# A minibinder interface on OIG-1

The starting design is a 74-residue minibinder that lays two helices against the immunoglobulin domain-containing protein OIG-1 from Caenorhabditis.

Target sequence: MFSELRILRDILLLCFLSVGINAKSSHIEDLDFTDHTNGSPKISRSSYFKQDFRLGYKLKLFCESSGNPRPQIVWYHRGVEVNPDHNRTIRFSIHGDTVSSHLEVDPTSIGDKGEYECVATNLKGSRVKKFLTDYQY

Starting design: DSEFKQRPGESDEQYDARMLRFFPSMIRRLMRVRGNPNYESSPALRAKYKRLKKRLKRAHKIYLKRAAEREAAQ

Folding the sequences together gives this model.
């Protein structure tokens, strides 16, 4: 009886800690704007959270989302929408209900470090994947 | 909130277009607030973010309810 209650308590504590850790360290915790409805966007594949780069070389970020209707992807850097320019390229690929996107910064400079976000949106909701970048010489 | 409902005389296409402009606009505002370097140290910015997020979530609820009503009427 006592060991069963202790085991249940420990399982509940581990579940609670796991949820808490995901909520604090999760790269998506603050930007999930929707209830999980049928067809709302999901991030199916992406680059890993930490994406460091060598100064003057390229930074590549990848994000893929599925949903019905098919989502649109928009890139942000430090809360500002990333638009294509002379050293920033954004490419999209479409397969059915799925869209994928690469953000490429080449050449990079010191100002290209920090938080990036890919935001996938359709009429049913939005989903965000966060990335943290830093440079090396 | 009557601003998120389909208006009298507004076609389905007009309503969808208005909301398709609204959702990305609101997301841009949310991202700008969240990306402010003072966000973590400013209770006011965190409160603004919460208000905008609630408003966006309510707008999605209202839009999805109307979309479901249109689907059922087909």
């Amino acid at each position: 009886m006592f060991s069963e209650l202790r085991i249940l308590r420990d399982i509940l504590l581990l579940c609670f800690l796991s949820v808490g850790i995901n909520a604090k360290s999760s790269h998506i915790e603050d930007l999930d704007f929707t209830d999980h409805t049928n067809g709302s966007p999901k991030i199916s594949r992406s680059s890993y959270f930490k994406q460091d780069f060598r100064l003057g070389y390229k930074l590549k970020l990848f994000c893929e989302s599925s949903g019905n209707p098919r989502p649109q992807i928009v890139w942000y850097h430090r809360g500002v929408e990333v638009n294509p320019d002379h050293n920033r390229t954004i490419r999209f690929s479409i397969h059915g209900d799925t869209v994928s996107s690469h953000l490429e910064v080449d050449p990079t400079s010191i100002g290209d470090k920090g938080e990036y976000e890919c935001v996938a949106t359709n009429l049913k909701g939005s989903r965000v994947k966060k990335f943290l970048t830093d440079y090396q010489y | 909130d009557s601003e998120f409902k389909q208006r009298p005389g507004e076609s389905d296409e007009q309503y969808d277009a208005r909301m398709l402009r609204f959702f990305p606009s609101m997301i841009r505002r949310l991202m700008r607030v969240r990306g402010n370097p003072n966000y973590e140290s400013s209770p006011a910015l965190r409160a603004k973010y919460k208000r905008l997020k609630k408003r966006l979530k309510r707008a999605h609820k209202i839009y999805l309810k109307r979309a479901a009503e249109r689907e059922a009427a087909q």

Helix 1 lies across the target's strands. Binder L20 and F23 rest on target L123, I27 on target T121, and R28 on target Y76, while binder M31 nestles among target L31, Y76, G79, E117 and V119. From helix 2, K53, H60, Y63 and L64 meet target F33, G125, L123 and K124, respectively.

All structures and binding effects here come from computation, not experiment. Each mutant is made from, and compared with, the best design so far, called the template.

## Helix 1 and the helix 2 flank

The first mutant combines L30Y and R32T in helix 1. L30 has no lasting contact with the target, and R32 only grazes target G79. By the model's reckoning, the mutant is a weaker binder than the template. It cannot be placed reliably on the target, and the sparse original contacts do not explain the loss.

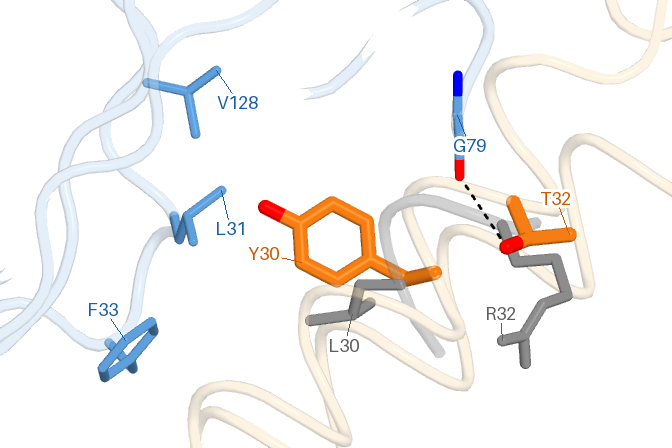
L30Y and R32T near target L31, F33, G79 and V128, with old side chains in gray, new ones in orange and target residues in blue. Dashes in these pictures mark polar contacts in a single prediction; the discussion ignores those that don't recur across predictions.

R32E reverses the charge beside target G79, and L64A shortens the leucine resting on target K124. In the prediction, the pair seems to leave affinity about intact, and the template is retained. E32 still grazes target G79, A64 has no stable partner, and binder I27 picks up target F33. Neither the arginine nor the leucine appears essential.

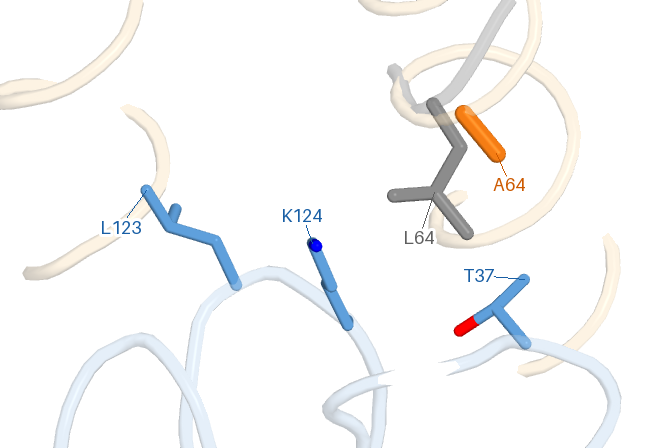
L64A beside target T37, L123 and K124.

I27T and G35Y both fall in helix 1, where I27 lies against target T121 and G35 skims target R78 and G79. Predicted binding with this pair worsens sharply, and no dependable bound structure emerges. Threonine may offer too little nonpolar surface to the strand, or tyrosine may crowd a loop that glycine, lacking a side chain, can approach.

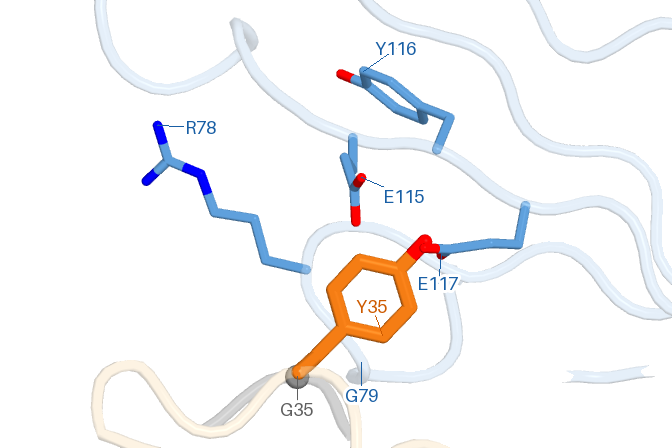
G35Y laid onto the template's pose, near target R78, G79 and E117.

In helix 2, K57V replaces a lysine that brushes target F33, and L64F replaces the leucine on target K124. Under these mutations, modelled binding is far worse, with no clear docking position. The β-branched valine may weaken the helix, or the rigid phenyl ring may fit poorly at this polar edge.

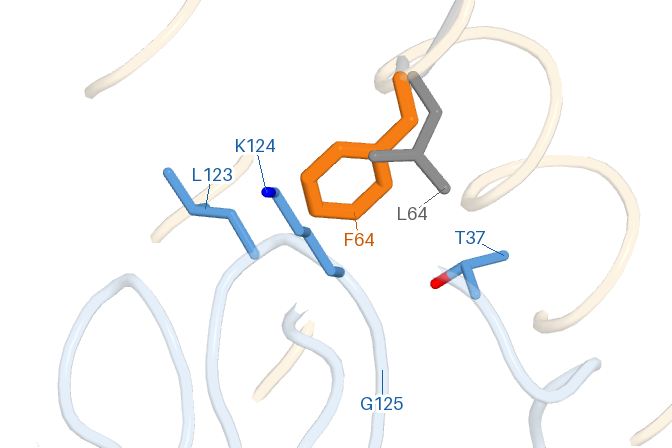
L64F overlaid on the template's pose, with target T37, L123, K124 and G125.

Y49R and K53L change a tyrosine in light contact with target L31 and a lysine lying against target F33. If tested, this mutant is expected to come out far behind the template. Its placement is uncertain. Arginine brings a charge near a nonpolar patch, and leucine lacks the reach and polar tip of lysine, so either could be responsible.

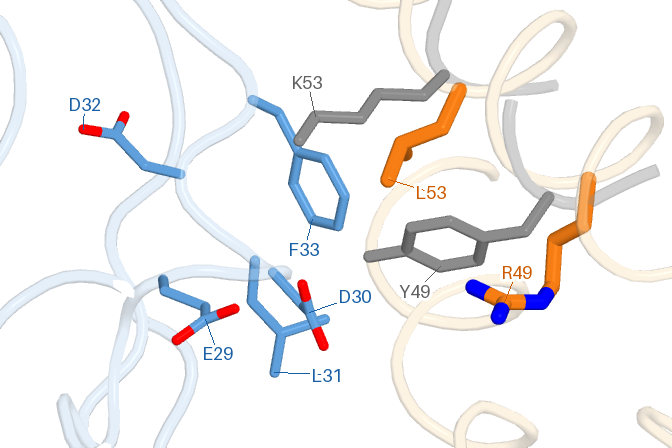
Y49R and K53L on the template's pose, beside the target stretch from E29 to F33.

F23D and I27V alter the helix 1 residues that cover target L123 and T121, respectively. Of the two designs, the better predicted binder is the template, by a wide margin. The mutant finds no convincing position. Burying aspartate against a leucine is probably costly, although the smaller valine may also loosen the packing.

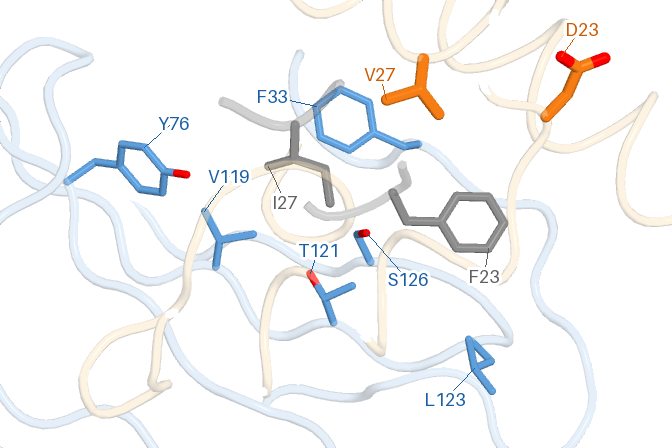
F23D and I27V on the template's pose, with target F33, V119, T121 and L123.

M31A trims the side chain that sits among target L31, Y76, G79, E117 and V119. The model rates this mutant a much weaker binder than the template and gives it no reliable pose. Because the mutation stands alone, the loss belongs to this position. Alanine probably leaves empty a hollow that the long, flexible methionine fills.

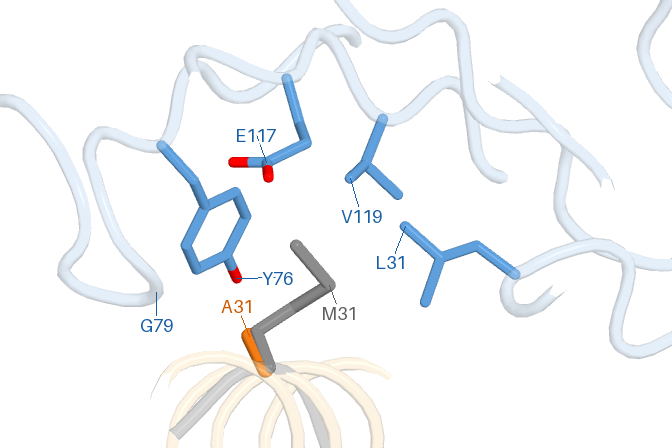
M31A on the template's pose, surrounded by target L31, Y76, G79, E117 and V119.

Y63I replaces the helix 2 tyrosine that leans on target L123. The mutation seems to diminish computed affinity, and the bound arrangement becomes uncertain. Nonpolar character alone is apparently not enough here: isoleucine may lack the reach and flat face with which the ring covers the leucine.

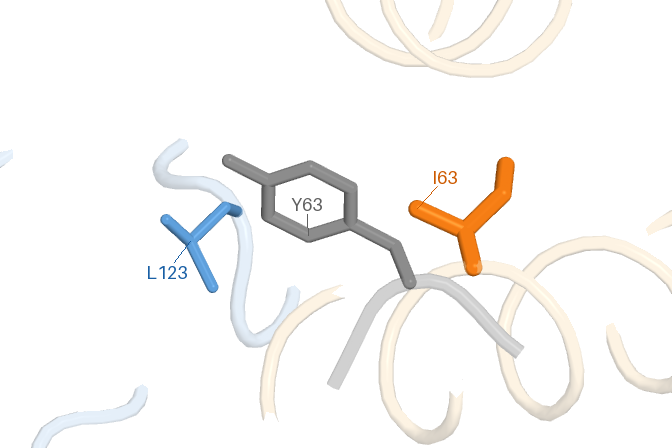
Y63I next to target L123.

## The polar edges and the central strands

R28K and L64K place lysines where arginine lies on target Y76 and leucine on target K124. Predicted binding with the pair improves, and this mutant becomes the template. K28 lightly touches target Y76 and E81, and K64 just reaches target D35 and T37. Elsewhere, binder I27 gains packing with target F33, and binder H60 with target T34. Each lysine is near an acidic residue, so charge attraction may help, but this mutant cannot separate their contributions.

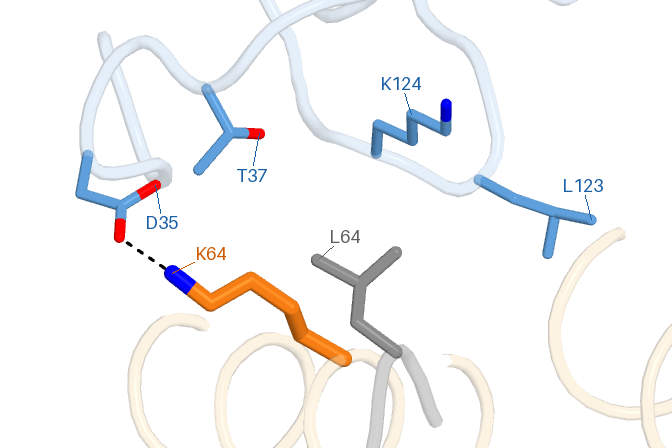
L64K among target D35, T37, L123 and K124.

R34K and Y49F are both conservative mutations. Binder R34 sits near the similarly charged target K130, and Y49 now rests on target L31. Under the pair, computed binding is far worse, and no trustworthy complex forms. The old contacts do not explain so large an effect, though it suggests a role for the arginine's guanidinium group or the tyrosine's hydroxyl.

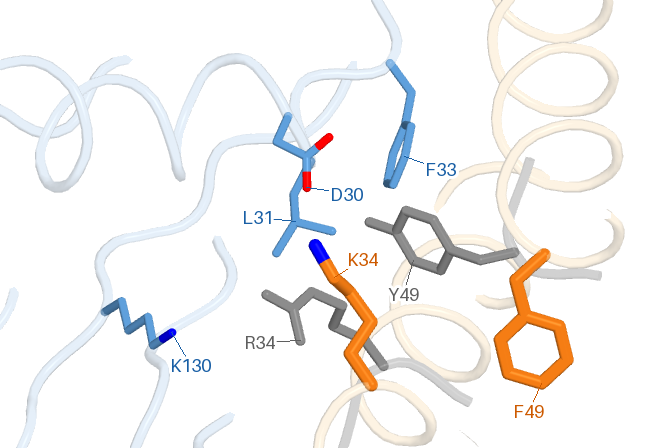
R34K and Y49F on the template's pose, near target D30, L31, F33 and K130.

G35D adds an acidic side chain where glycine skims target R78 and G79. In a test, it is predicted to fall far behind the template. The model cannot settle on a pose. Aspartate may crowd the loop or be repelled by nearby target E115 and E117. Crowding would also fit the earlier mutant containing G35Y.

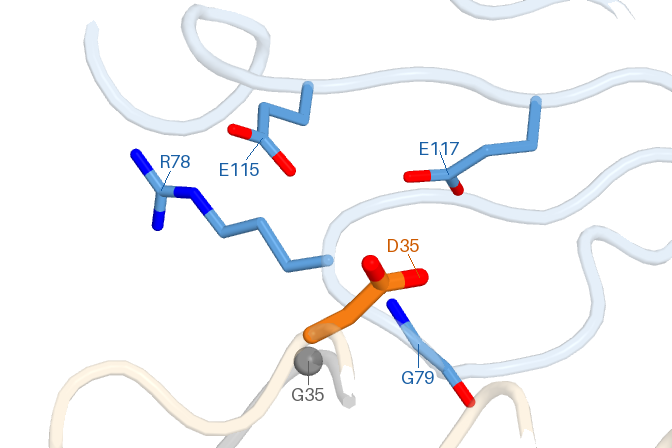
G35D on the template's pose, with target R78, G79, E115 and E117.

L20W enlarges a residue resting on target L123. Its partner, K53I, replaces a lysine that lies on target F33 and hydrogen-bonds to the backbone of target D30. Between template and mutant, the prediction strongly favors the template. The mutant has no well-defined placement. Isoleucine's side chain cannot make that hydrogen bond, and tryptophan may be too bulky, so either could account for the drop.

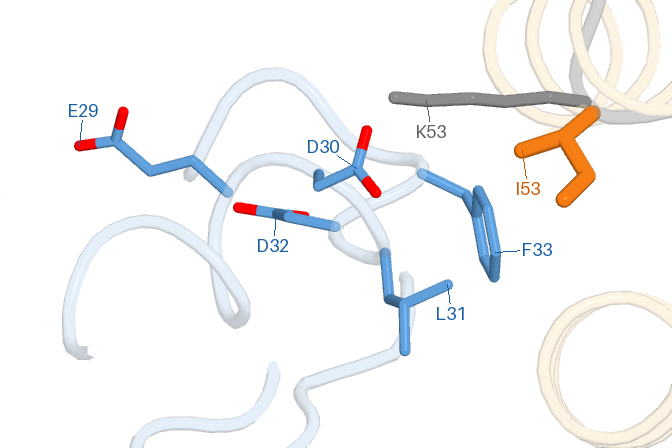
K53I on the template's pose, near target D30, L31 and F33.

I27L and M31L put leucine at two central binder positions. I27 contacts target F33, V119 and T121, and M31 contacts target Y76, G79, E117 and V119. By the model's estimate, the mutant binds much more weakly than the template, with no secure pose. Both positions stay nonpolar and similar in size, which suggests that shape matters at one or both.

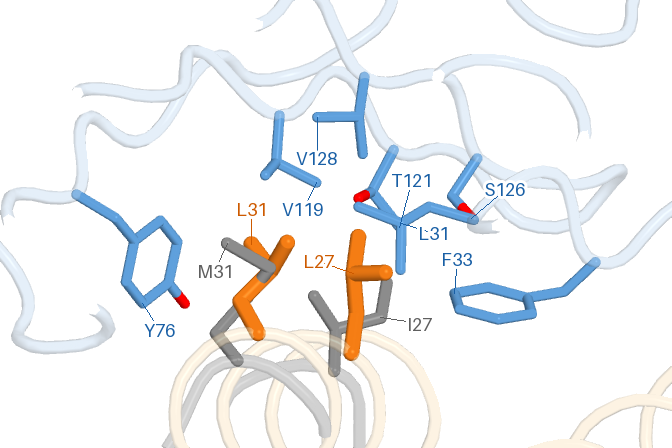
I27L and M31L on the template's pose, facing target L31, F33, Y76, V119 and T121.

## Along helix 1 and the preceding loop

K5Y, in a binder loop, and R29E, in helix 1, change residues with no persistent target contact. Together they seem to enhance predicted affinity, and both join the template. Neither new residue holds a contact either, so the interface offers no direct explanation. An effect on the binder's own fold, or its reduced positive charge, may be involved.

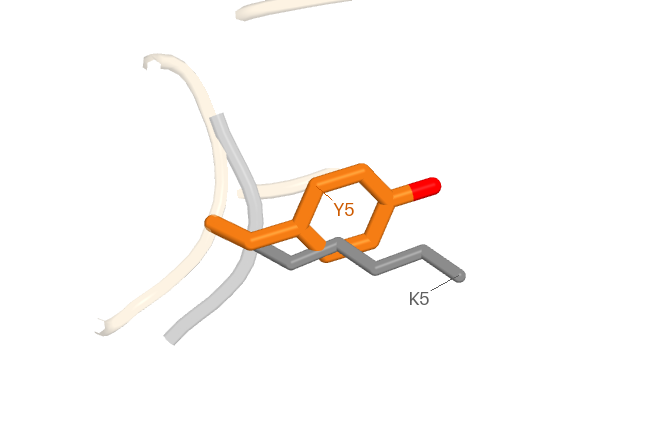
K5Y, with no target residue close enough to be drawn.

P24M replaces a helix 1 proline that only brushes target Y76. Modelled binding with P24M improves, and the mutation is carried forward. M24 settles against target Q72 and T121, and binder L20 gains target N122. Binder I27 loses its packing with target V119, as does H60 with target G125, and binder R34 is no longer close to target K130. Methionine probably covers strand surface beyond proline's reach, and its backbone NH may also steady the helix.

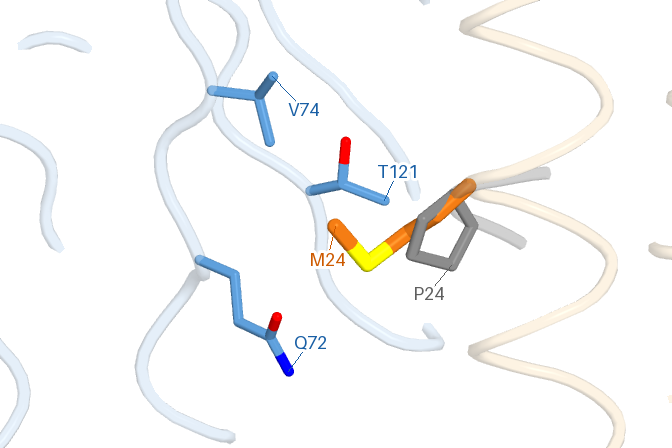
P24M beside target Q72, V74 and T121.

D16L replaces an aspartate now lying against target L123, and K57W replaces the lysine at the fringe of target F33. Under these mutations, binding is predicted to be much worse, and the mutant's position is unresolved. Adding nonpolar surface near nonpolar partners is apparently not sufficient. Both mutants that remove K57 fare badly, hinting at a role for that lysine, but neither isolates it.

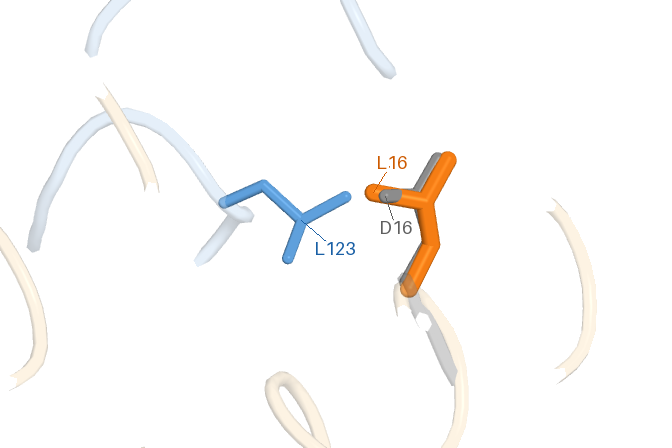
D16L on the template's pose, next to target L123.

K28R restores the original arginine where lysine now forms a salt bridge with target E81. If tested, it is expected to come out about level with the template, which keeps K28. Arginine makes the same salt bridge, so either positive side chain seems to serve. This hints that L64K drives the earlier paired gain, although the surrounding sequence has changed since then.

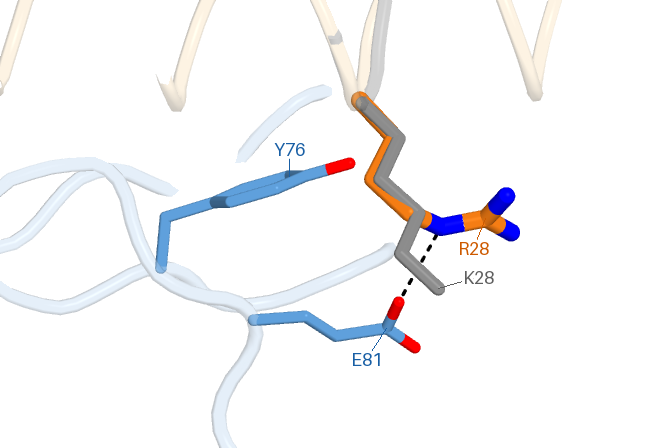
K28R near target Y76 and E81, with the old binder laid onto the new pose.

L20Y and K28Y introduce tyrosines where leucine meets target N122 and L123 and lysine pairs with target E81. Of the two designs, the template is by far the better binder in the model. No credible pose is found for the mutant. Tyrosine cannot keep the salt bridge, and a large ring at binder position 20 may not fit, which would also agree with the mutant containing L20W.

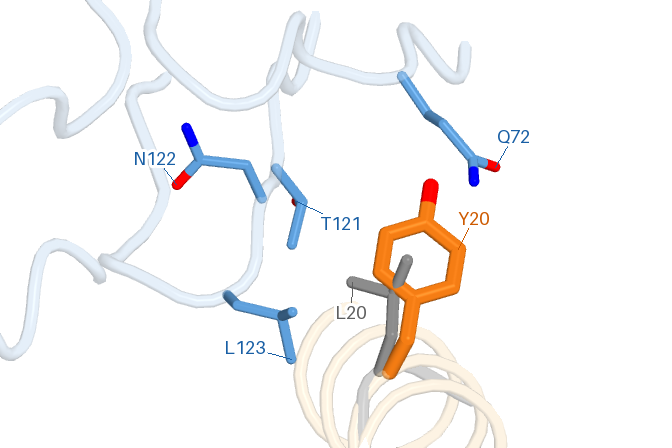
L20Y on the template's pose, with target Q72, T121, N122 and L123.

## The whole interface

The best design carries K5Y, P24M, R28K, R29E and L64K. It is predicted to bind far better than the starting design, and its interface is modelled with confidence.

Final design: DSEFYQRPGESDEQYDARMLRFFMSMIKELMRVRGNPNYESSPALRAKYKRLKKRLKRAHKIYKKRAAEREAAQ

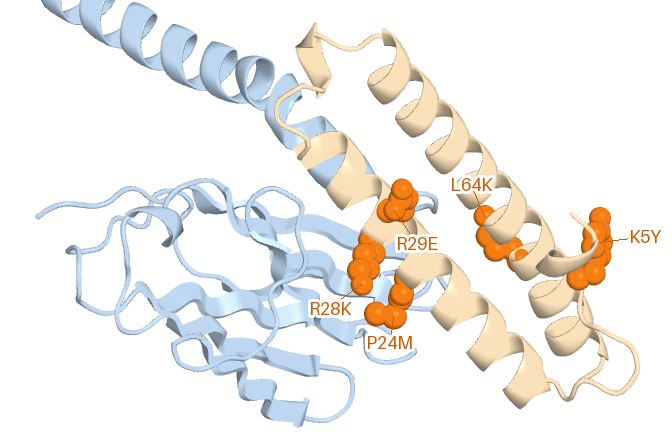
The whole final complex, with the target in pale blue, the binder in pale orange and side chains that differ from the start as orange spheres.

The predictions favor a closely fitted nonpolar face on helix 1. Methionine suits binder position 31, in the hollow around target Y76 and V119, and position 24, over target Q72 and T121, with I27 between them. Binder D16, L20, F23 and Y63 surround target L123, and tyrosine is preferred to isoleucine at position 63. Single mutations support M24, M31, G35 and Y63, whereas the evidence for D16, L20, F23 and I27 comes from pairs.

Around that face, the favored design is more polar. Lysine or arginine at binder position 28 pairs with target E81, binder R34 hydrogen-bonds to target H27, and binder K53 to the backbone of target D30. Binder R32 and target G79 bond through their backbones, which may leave that side chain freer to vary, and lysine is accommodated at binder position 64. Two unmutated binder residues complete the flank: L56 rests on target F33, while H60 meets target F33, T34 and K124 and hydrogen-bonds to the backbone of target L123.

The predictions argue most directly against shrinking binder M31 to alanine or putting aspartate in place of G35. With less certainty, they also disfavor large rings at binder position 20, polar residues at 23 and 27, leucine at 27 and 31 together, and nonpolar replacements for K53 and K57.